Reshaping a nanobody against flavodoxin

The target, a flavodoxin from Bacteroidota: MEKIGIFYGSTSGSTKSVAEKLQKIFGKKAEVHDIKHADNELIEKYTNLIFGTSAWGIGDMQDDWEMFVDNLSDINFTGKKLALFGMGDQEEYPESFVDGLGTLYCRLPDKTIVVGTSDTDGYKYYFSLADNNGKFVGLALDVHSQDNLTDERLKHWAKQLESEFV

The starting nanobody: QVQLVESGGGLVQPGGSLRLSCAASGFTVSSRLMSWVRQAPGEGFEWVSSIFKDGFISDGDSAKGRFTTSRDDAKNTLYLQMSNLQPEDTGVYYCATHEGGPDGLYIASWGQGTQVTVSS

Co-folded model of the target and the binder:
Amino acid sequence: MEKIGIFYGSTSGSTKSVAEKLQKIFGKKAEVHDIKHADNELIEKYTNLIFGTSAWGIGDMQDDWEMFVDNLSDINFTGKKLALFGMGDQEEYPESFVDGLGTLYCRLPDKTIVVGTSDTDGYKYYFSLADNNGKFVGLALDVHSQDNLTDERLKHWAKQLESEFV
Amino acid sequence: QVQLVESGGGLVQPGGSLRLSCAASGFTVSSRLMSWVRQAPGEGFEWVSSIFKDGFISDGDSAKGRFTTSRDDAKNTLYLQMSNLQPEDTGVYYCATHEGGPDGLYIASWGQGTQVTVSS
């Protein structure tokens, strides 16, 4: 499996913590970067990419991703695989579960390279921008109401990505 | 106080067109993510389209090629132009505004919805 670049945008620190847990699971194959310190050249170094986000504050995306999103159209994604993860709170916001994951997916210039889609089983929500025909476009995590499942979900997803990454 | 009022729904024959409006008050439509969401009878909510603060539009699969989302900042109004309507488009159409929250983006307000019925 080729090297993995994990890029996160984190407002509250929980998205960063998840990115670090993923790095521990993949070991030396994965490197973690804060998107606010990244540029196109850094992202282009990796054949396998993981983007992680949350959305906190007043806006339509997490602040650091919002500042970066226009750069995505200039990145050459040819031959790469991209997996996404996002944070949500299905009990407090059941009408808007993991919408930050959904907004990041919406802004991708090439959705054909996306891997790591996941089932909606085990979640209770009414609406999500990340729900595409009954599947999440990435991994949905809920550290507020289902944190006891976070480590299991990350391990299962990492095993799936070992088969889907280059 | 944030308010969203949808209008322009009605009964239309298959192949017909409708233009939905969403009048906003208490905020500026260009300051937030705005979405159209629909609910068919007995179904869950389905995302139709969104317009980002910068004007970028993202459409759901059901909207591509048939529906056009737009915004008029001077009137503080969101629009959904629907064409080639089919019976499966029947449902209540809501506009929604989004806001960031703890570890997520959420819908801050919904309108009351406007009924679209496509029937012979």

The site is made of loops and helices. The binder's CDR2 meets target D60, T103, C106 and R107, its framework covers target Y126, F127 and L129, and its CDR3 reaches target W56, Y93, S96 and D99. Residues are numbered sequentially along each chain, not by an antibody scheme. All structures and binding effects here are computed, not measured.

Round 1. Binder I107 rests against target F127, and its backbone hydrogen-bonds to target S96. Does I107R disrupt association with the target?

Prediction: No, association is promoted, and this variant becomes the running best. The arginine lies against target Y93, which binder Y106 leaves. Binder H98 gains a hydrogen bond to target D99, and binder W110 reaches target F127. No new salt bridge appears, so the benefit probably comes from CDR3 resettling.

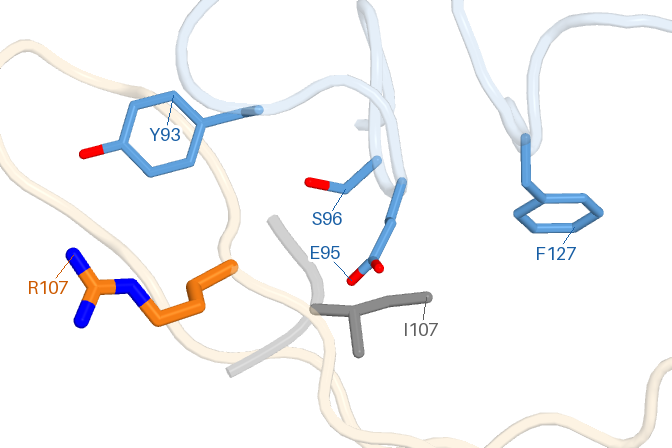
I107R, with the old side chain gray, the new one orange, and target Y93, E95, S96 and F127 blue. The close-ups each come from a single predicted structure, whose polar contacts are dashed; the discussion ignores those that don't recur across predictions.

Round 2. Binder S35 and G101 graze target L129 and G57, respectively. Binder H98 hydrogen-bonds to target D99, and binder L105 lies against target G88, D89 and Y93. Is the S35G, H98N, G101R, L105T variant the better binder?

Prediction: No, far worse. The variant cannot be placed reliably on the target. Disturbing the H98 bond or the L105 packing could be responsible, but the replacements cannot be judged separately.

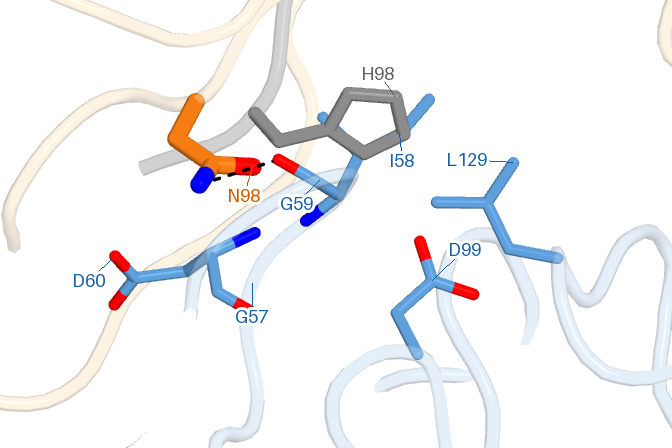
H98N, with target D60, D99 and L129.

Round 3. Binder G101, in CDR3, only skims target G57. Does G101L raise, lower or preserve binding?

Prediction: Preserves it, and the running best is unchanged. The leucine reaches target Y93, but this added hydrophobic contact seems to bring little net benefit.

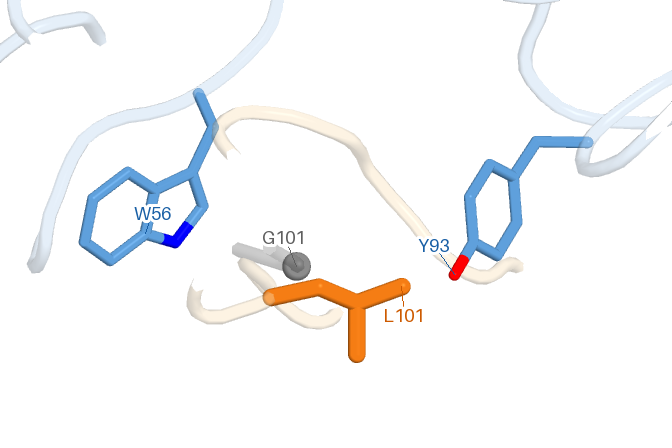
G101L, with target W56 and Y93.

Round 4. Binder F56, in CDR2, leans on target R107. Does F56L help, hurt or make no difference?

Prediction: Hurts, so F56 stays. Leucine still touches the same arginine, which suggests that the kind of contact matters: an aromatic ring offers a cation–π interaction that an aliphatic chain cannot.

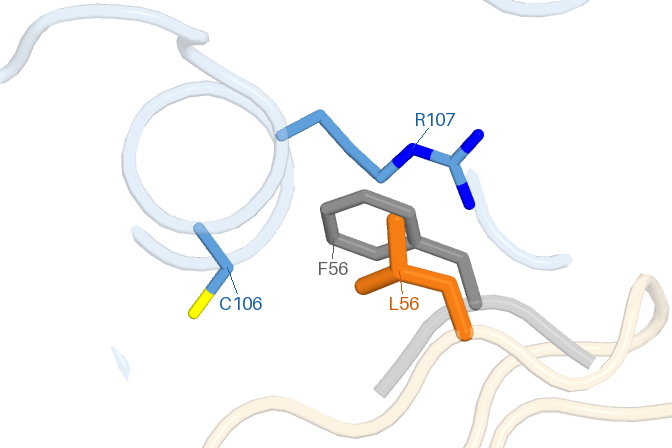
F56L, with target C106 and R107.

Round 5. Binder G104, in CDR3, shares a backbone-to-backbone hydrogen bond with target W56. Does G104L disrupt association?

Prediction: Yes, association is disrupted, and G104 is kept. Leucine makes no lasting contact with the target. Glycine probably permits a close approach or a backbone turn that a larger residue hinders.

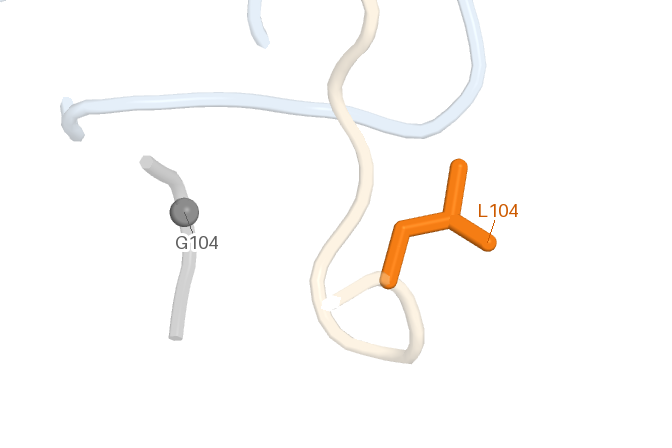
G104L, with the old binder laid onto the new pose.

Round 6. Binder F52, in CDR2, sits against target D60, T103, C106 and R107. Is the F52D variant the better binder?

Prediction: No, comparable, so F52 remains. The aspartate forms a salt bridge with target R107. Binder L33 gains contact with target T103 and C106, and binder W47 with target N132, while binder L33 and K53 lose their backbone hydrogen bonds to target D60. The gains and losses appear to cancel.

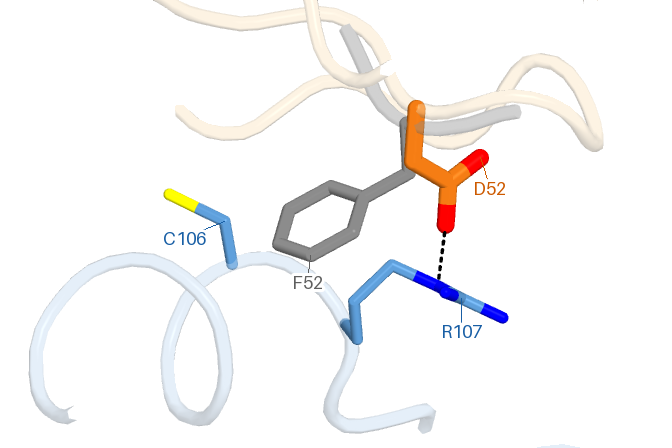
F52D, with target C106 and R107 and the old binder laid onto the new pose.

Round 7. Binder F52 and K53 both touch target D60, and binder G104 bonds to target W56. Binder Y106 nestles against target A55, D60 and D99, hydrogen-bonding to the target backbone at D60 and M61 and, through its own backbone, to target S96. Do F52V, K53P, G104Y and Y106F together raise, lower or preserve binding?

Prediction: They lower it sharply, and none is kept. No dependable binding arrangement emerges. Proline restricts the backbone, tyrosine adds bulk at 104, and phenylalanine lacks the hydroxyl of Y106, so several causes are plausible.

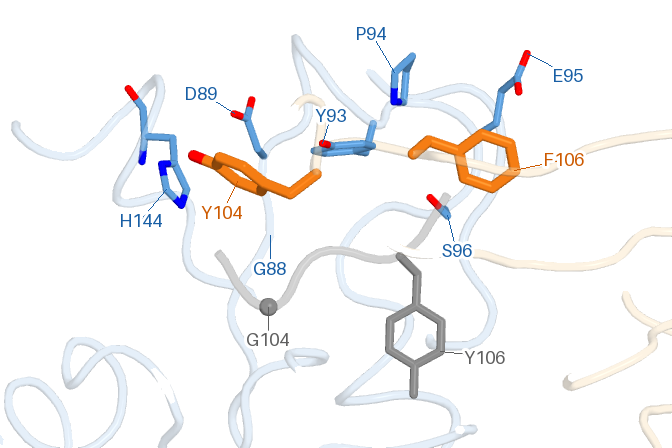
Y106F and G104Y laid onto the earlier design's pose, with target D89, Y93, S96 and H144.

Round 8. Binder P102 and D103 brush target W56, binder Y106 lies among target A55, D60 and D99, and binder R107 meets target Y93. Does the set P102K, D103M, Y106K and R107G help, hurt or make no difference?

Prediction: Hurts, and the running best stands. Binder K102 only grazes target W56 and D60, the other new residues hold no stable contact, and binder L33, F52 and K53 lose interactions with target D60. Losing the packing at binder 106 and 107 is a likely cause, though neither is tested alone.

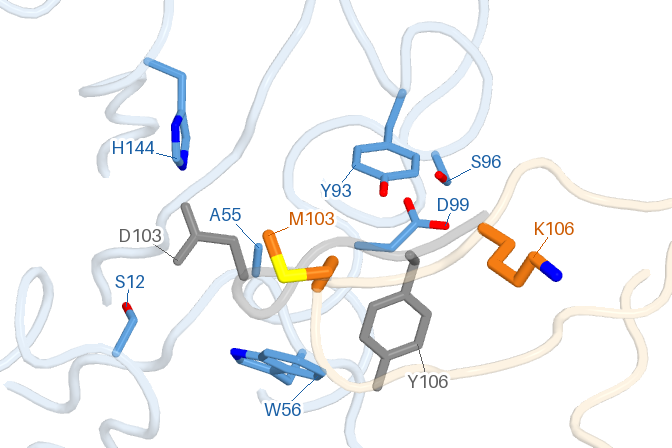
Y106K and D103M, with target A55, W56, S96 and D99.

Round 9. Binder L105, in CDR3, fits against target G88, D89 and Y93. Does L105I disrupt association?

Prediction: No, association is essentially unaffected, and L105 is retained. Of those partners, isoleucine keeps only target Y93. A hydrophobic side chain against that ring may be enough here.

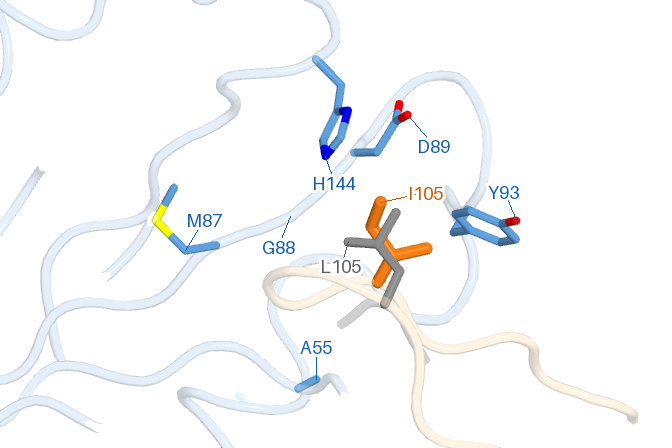
L105I, with target G88, D89 and Y93.

Round 10. Binder S35, in CDR1, makes glancing contact with target L129. Is the S35E variant the better binder?

Prediction: No, far worse, so S35 stays. The glutamate brings its negative charge close to target D99. Repulsion is the likely reason, perhaps compounded by fitting a longer, charged side chain into the interface.

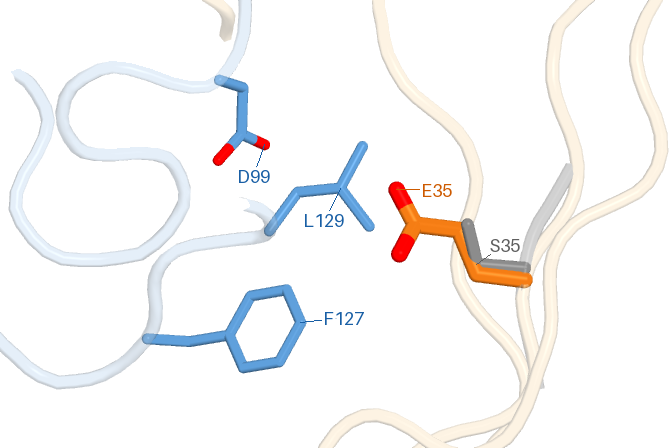
S35E, with target D99, F127 and L129.

Round 11. Binder L33, in CDR1, presses on target D60 and hydrogen-bonds to it through the backbone. Does L33N raise, lower or preserve binding?

Prediction: Lowers it greatly, and L33 is kept. Asparagine merely brushes target I58, and binder F52 and K53 also let go of target D60. Since D60 contacts are lost without penalty in round 6, the missing hydrophobic side chain may be the greater problem.

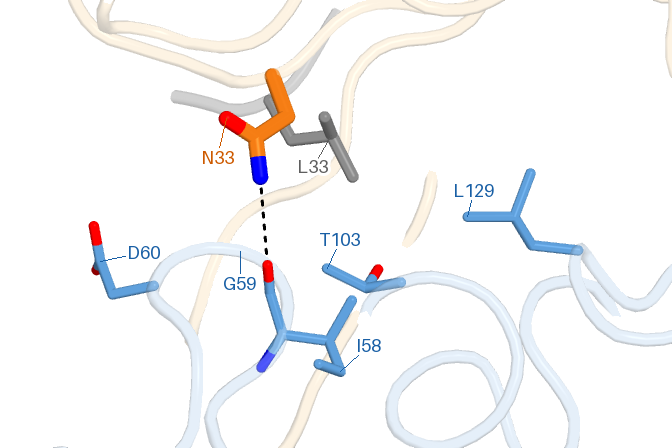
L33N, with target I58, D60 and T103.

Round 12. Binder V29 in CDR1 and I57 in CDR2 have no consistent target partner, while binder G101 and P102 skim target G57 and W56, respectively. Does the set V29I, I57T, G101L and P102S help, hurt or make no difference?

Prediction: Helps, and all four join I107R in the running best. Binder L101 settles against target Y93, binder S102 grazes target T11, and binder I29 and T57 remain without a steady partner. Binder L33 loses its backbone bond to target D60. G101L alone is neutral, so the gain presumably involves the other replacements or their combination. The contacts do not explain how.

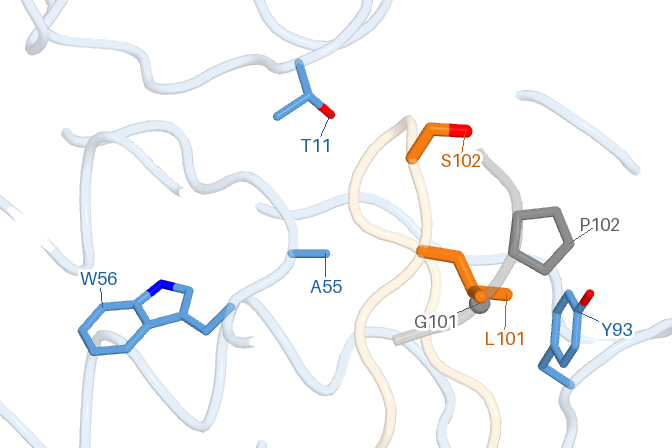
G101L and P102S, with target T11, A55, W56 and Y93.

Round 13. In the new running best, binder L33 touches target T103, binder F56 leans on target R107, and binder G100 skims the target loop from W56 to G59. Binder Y106 sits among target A55, W56, D99 and G100, with hydrogen bonds to target W56 and S96. Do L33H, F56G, G100L and Y106L disrupt association?

Prediction: Yes, severely, and none is carried forward. Binder H33 meets target I58 and T103, binder L100 meets target A55, and binder H98 gains packing with target D99. However, binder G56 has no stable contact, binder F52 leaves target T103, and binder L106 loses target W56 and G100. Removing the rings at binder 56 and 106 may outweigh the new contacts, although no replacement is isolated.

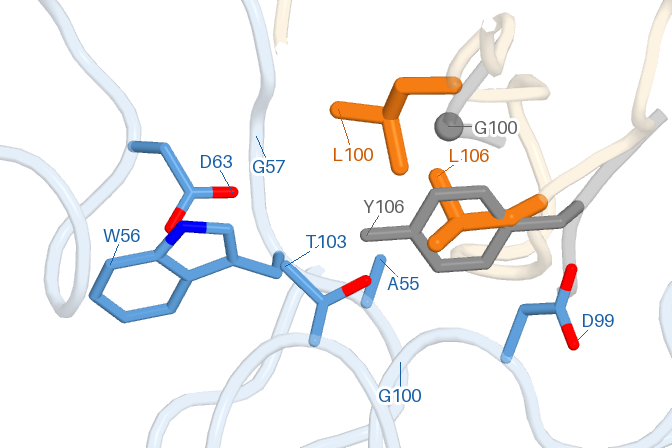
Y106L and G100L, with target A55, W56, D99 and T103.

Round 14. Binder F56 contacts target R107, binder S102 grazes target T11, binder D103 hydrogen-bonds to target S12 and S14, and binder Y106 bonds to target W56 and S96. Is the F56D, S102H, D103N, Y106H variant the better binder?

Prediction: No, far worse, and it is set aside. Its position on the target is too uncertain to read contacts from. Losing F56 and Y106 fits earlier setbacks, and a neutral amide at 103 may accept the serines' hydrogen bonds less well.

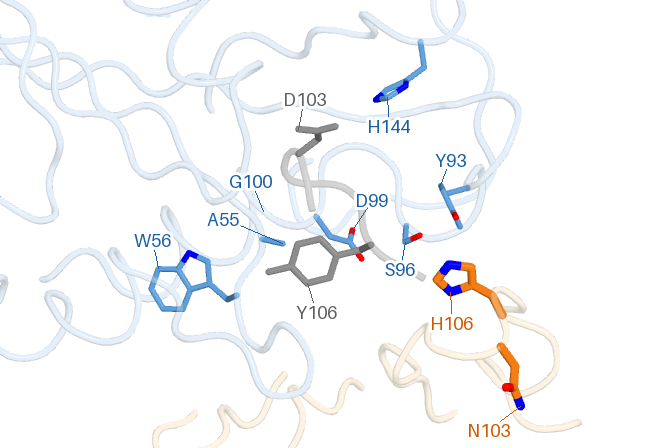
Y106H and D103N laid onto the earlier design's pose, with target A55, W56, S96 and D99.

Round 15. Binder F56 rests on target R107, binder G100 and Y106 both border target W56, and binder R107 lies against target Y93. Do F56N, G100R, Y106R and R107N raise, lower or preserve binding?

Prediction: They lower it steeply, and the running best holds. No trustworthy complex is obtained. The site is rich in acidic residues, but added positive charge apparently cannot make up for the lost packing in this combination.

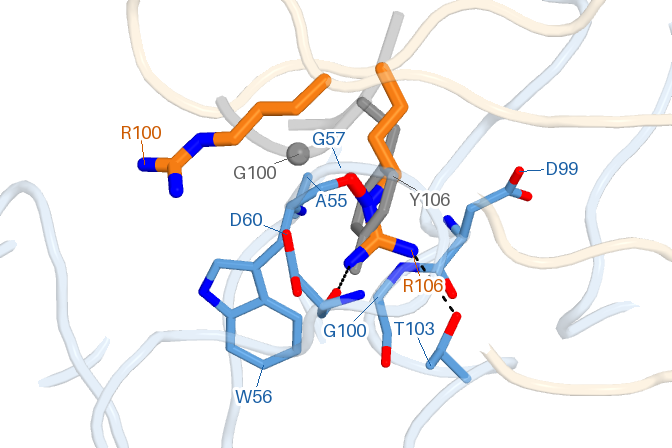
Y106R and G100R, with target A55, W56, D60 and D99.

Round 16. Binder F52 covers target T103, C106 and R107, and binder K53 forms a salt bridge with target E66. Binder D103 bonds to target S12 and S14, while binder G104 lightly touches target S54, A55, M87 and G100. Does the set F52D, K53H, D103T and G104W help, hurt or make no difference?

Prediction: Hurts badly, and none is adopted. The variant finds no convincing placement. F52D alone is tolerated in an earlier background, so suspicion falls on crowding by the tryptophan and on weakened polar contacts at binder 53 and 103.

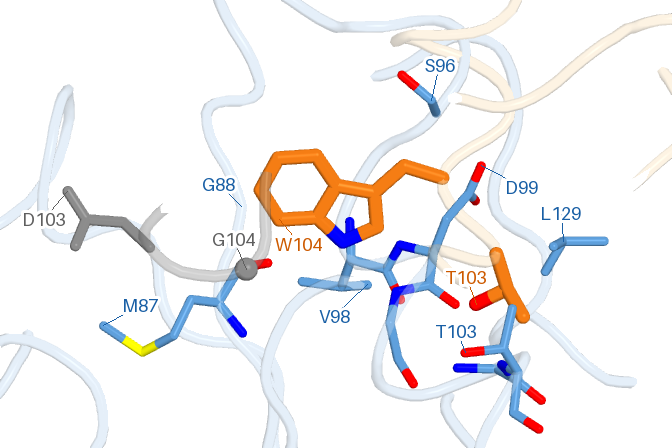
G104W and D103T laid onto the earlier design's pose, with target M87, S96, D99 and G100.

The overall best is the round 12 design, carrying V29I, I57T, G101L, P102S and I107R. It is predicted to bind far better than the starting nanobody, with moderate confidence in the modelled interface.

Its sequence: QVQLVESGGGLVQPGGSLRLSCAASGFTISSRLMSWVRQAPGEGFEWVSSIFKDGFTSDGDSAKGRFTTSRDDAKNTLYLQMSNLQPEDTGVYYCATHEGLSDGLYRASWGQGTQVTVSS

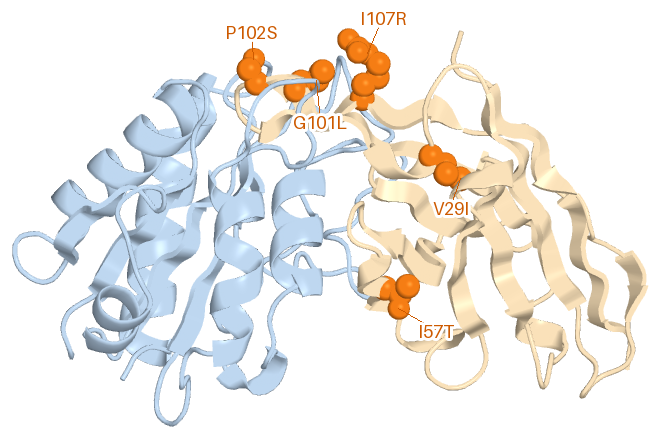
The whole final complex, with the target pale blue, the binder pale orange, and side chains that differ from the start as orange spheres.

The predictions favor a CDR3 that fits closely into the target's loops. Around target Y93, that means arginine at binder 107 and leucine or isoleucine at 105, with leucine accepted at 101. They also favor glycine at binder 104. Binder Y106 near target W56 and D99, binder H98 bonded to target D99, and binder D103 bonded to target S12 and S14 look worth keeping, though each is changed only alongside other residues.

Along the target helix bearing T103, C106 and R107, the predictions favor hydrophobic leucine at binder 33 and an aromatic ring at 56, while 52 accepts phenylalanine or aspartate. Binder K53 and D54 supply salt bridges to target E66 and R107. The binder's framework residues V37, F45, W47 and W110 cover the patch around target F127, though their importance is untested.

The predictions argue against an acid at binder 35 beside target D99, a small polar residue at binder 33, bulk at 104, and combinations that strip the ring from 56 or the tyrosine from 106.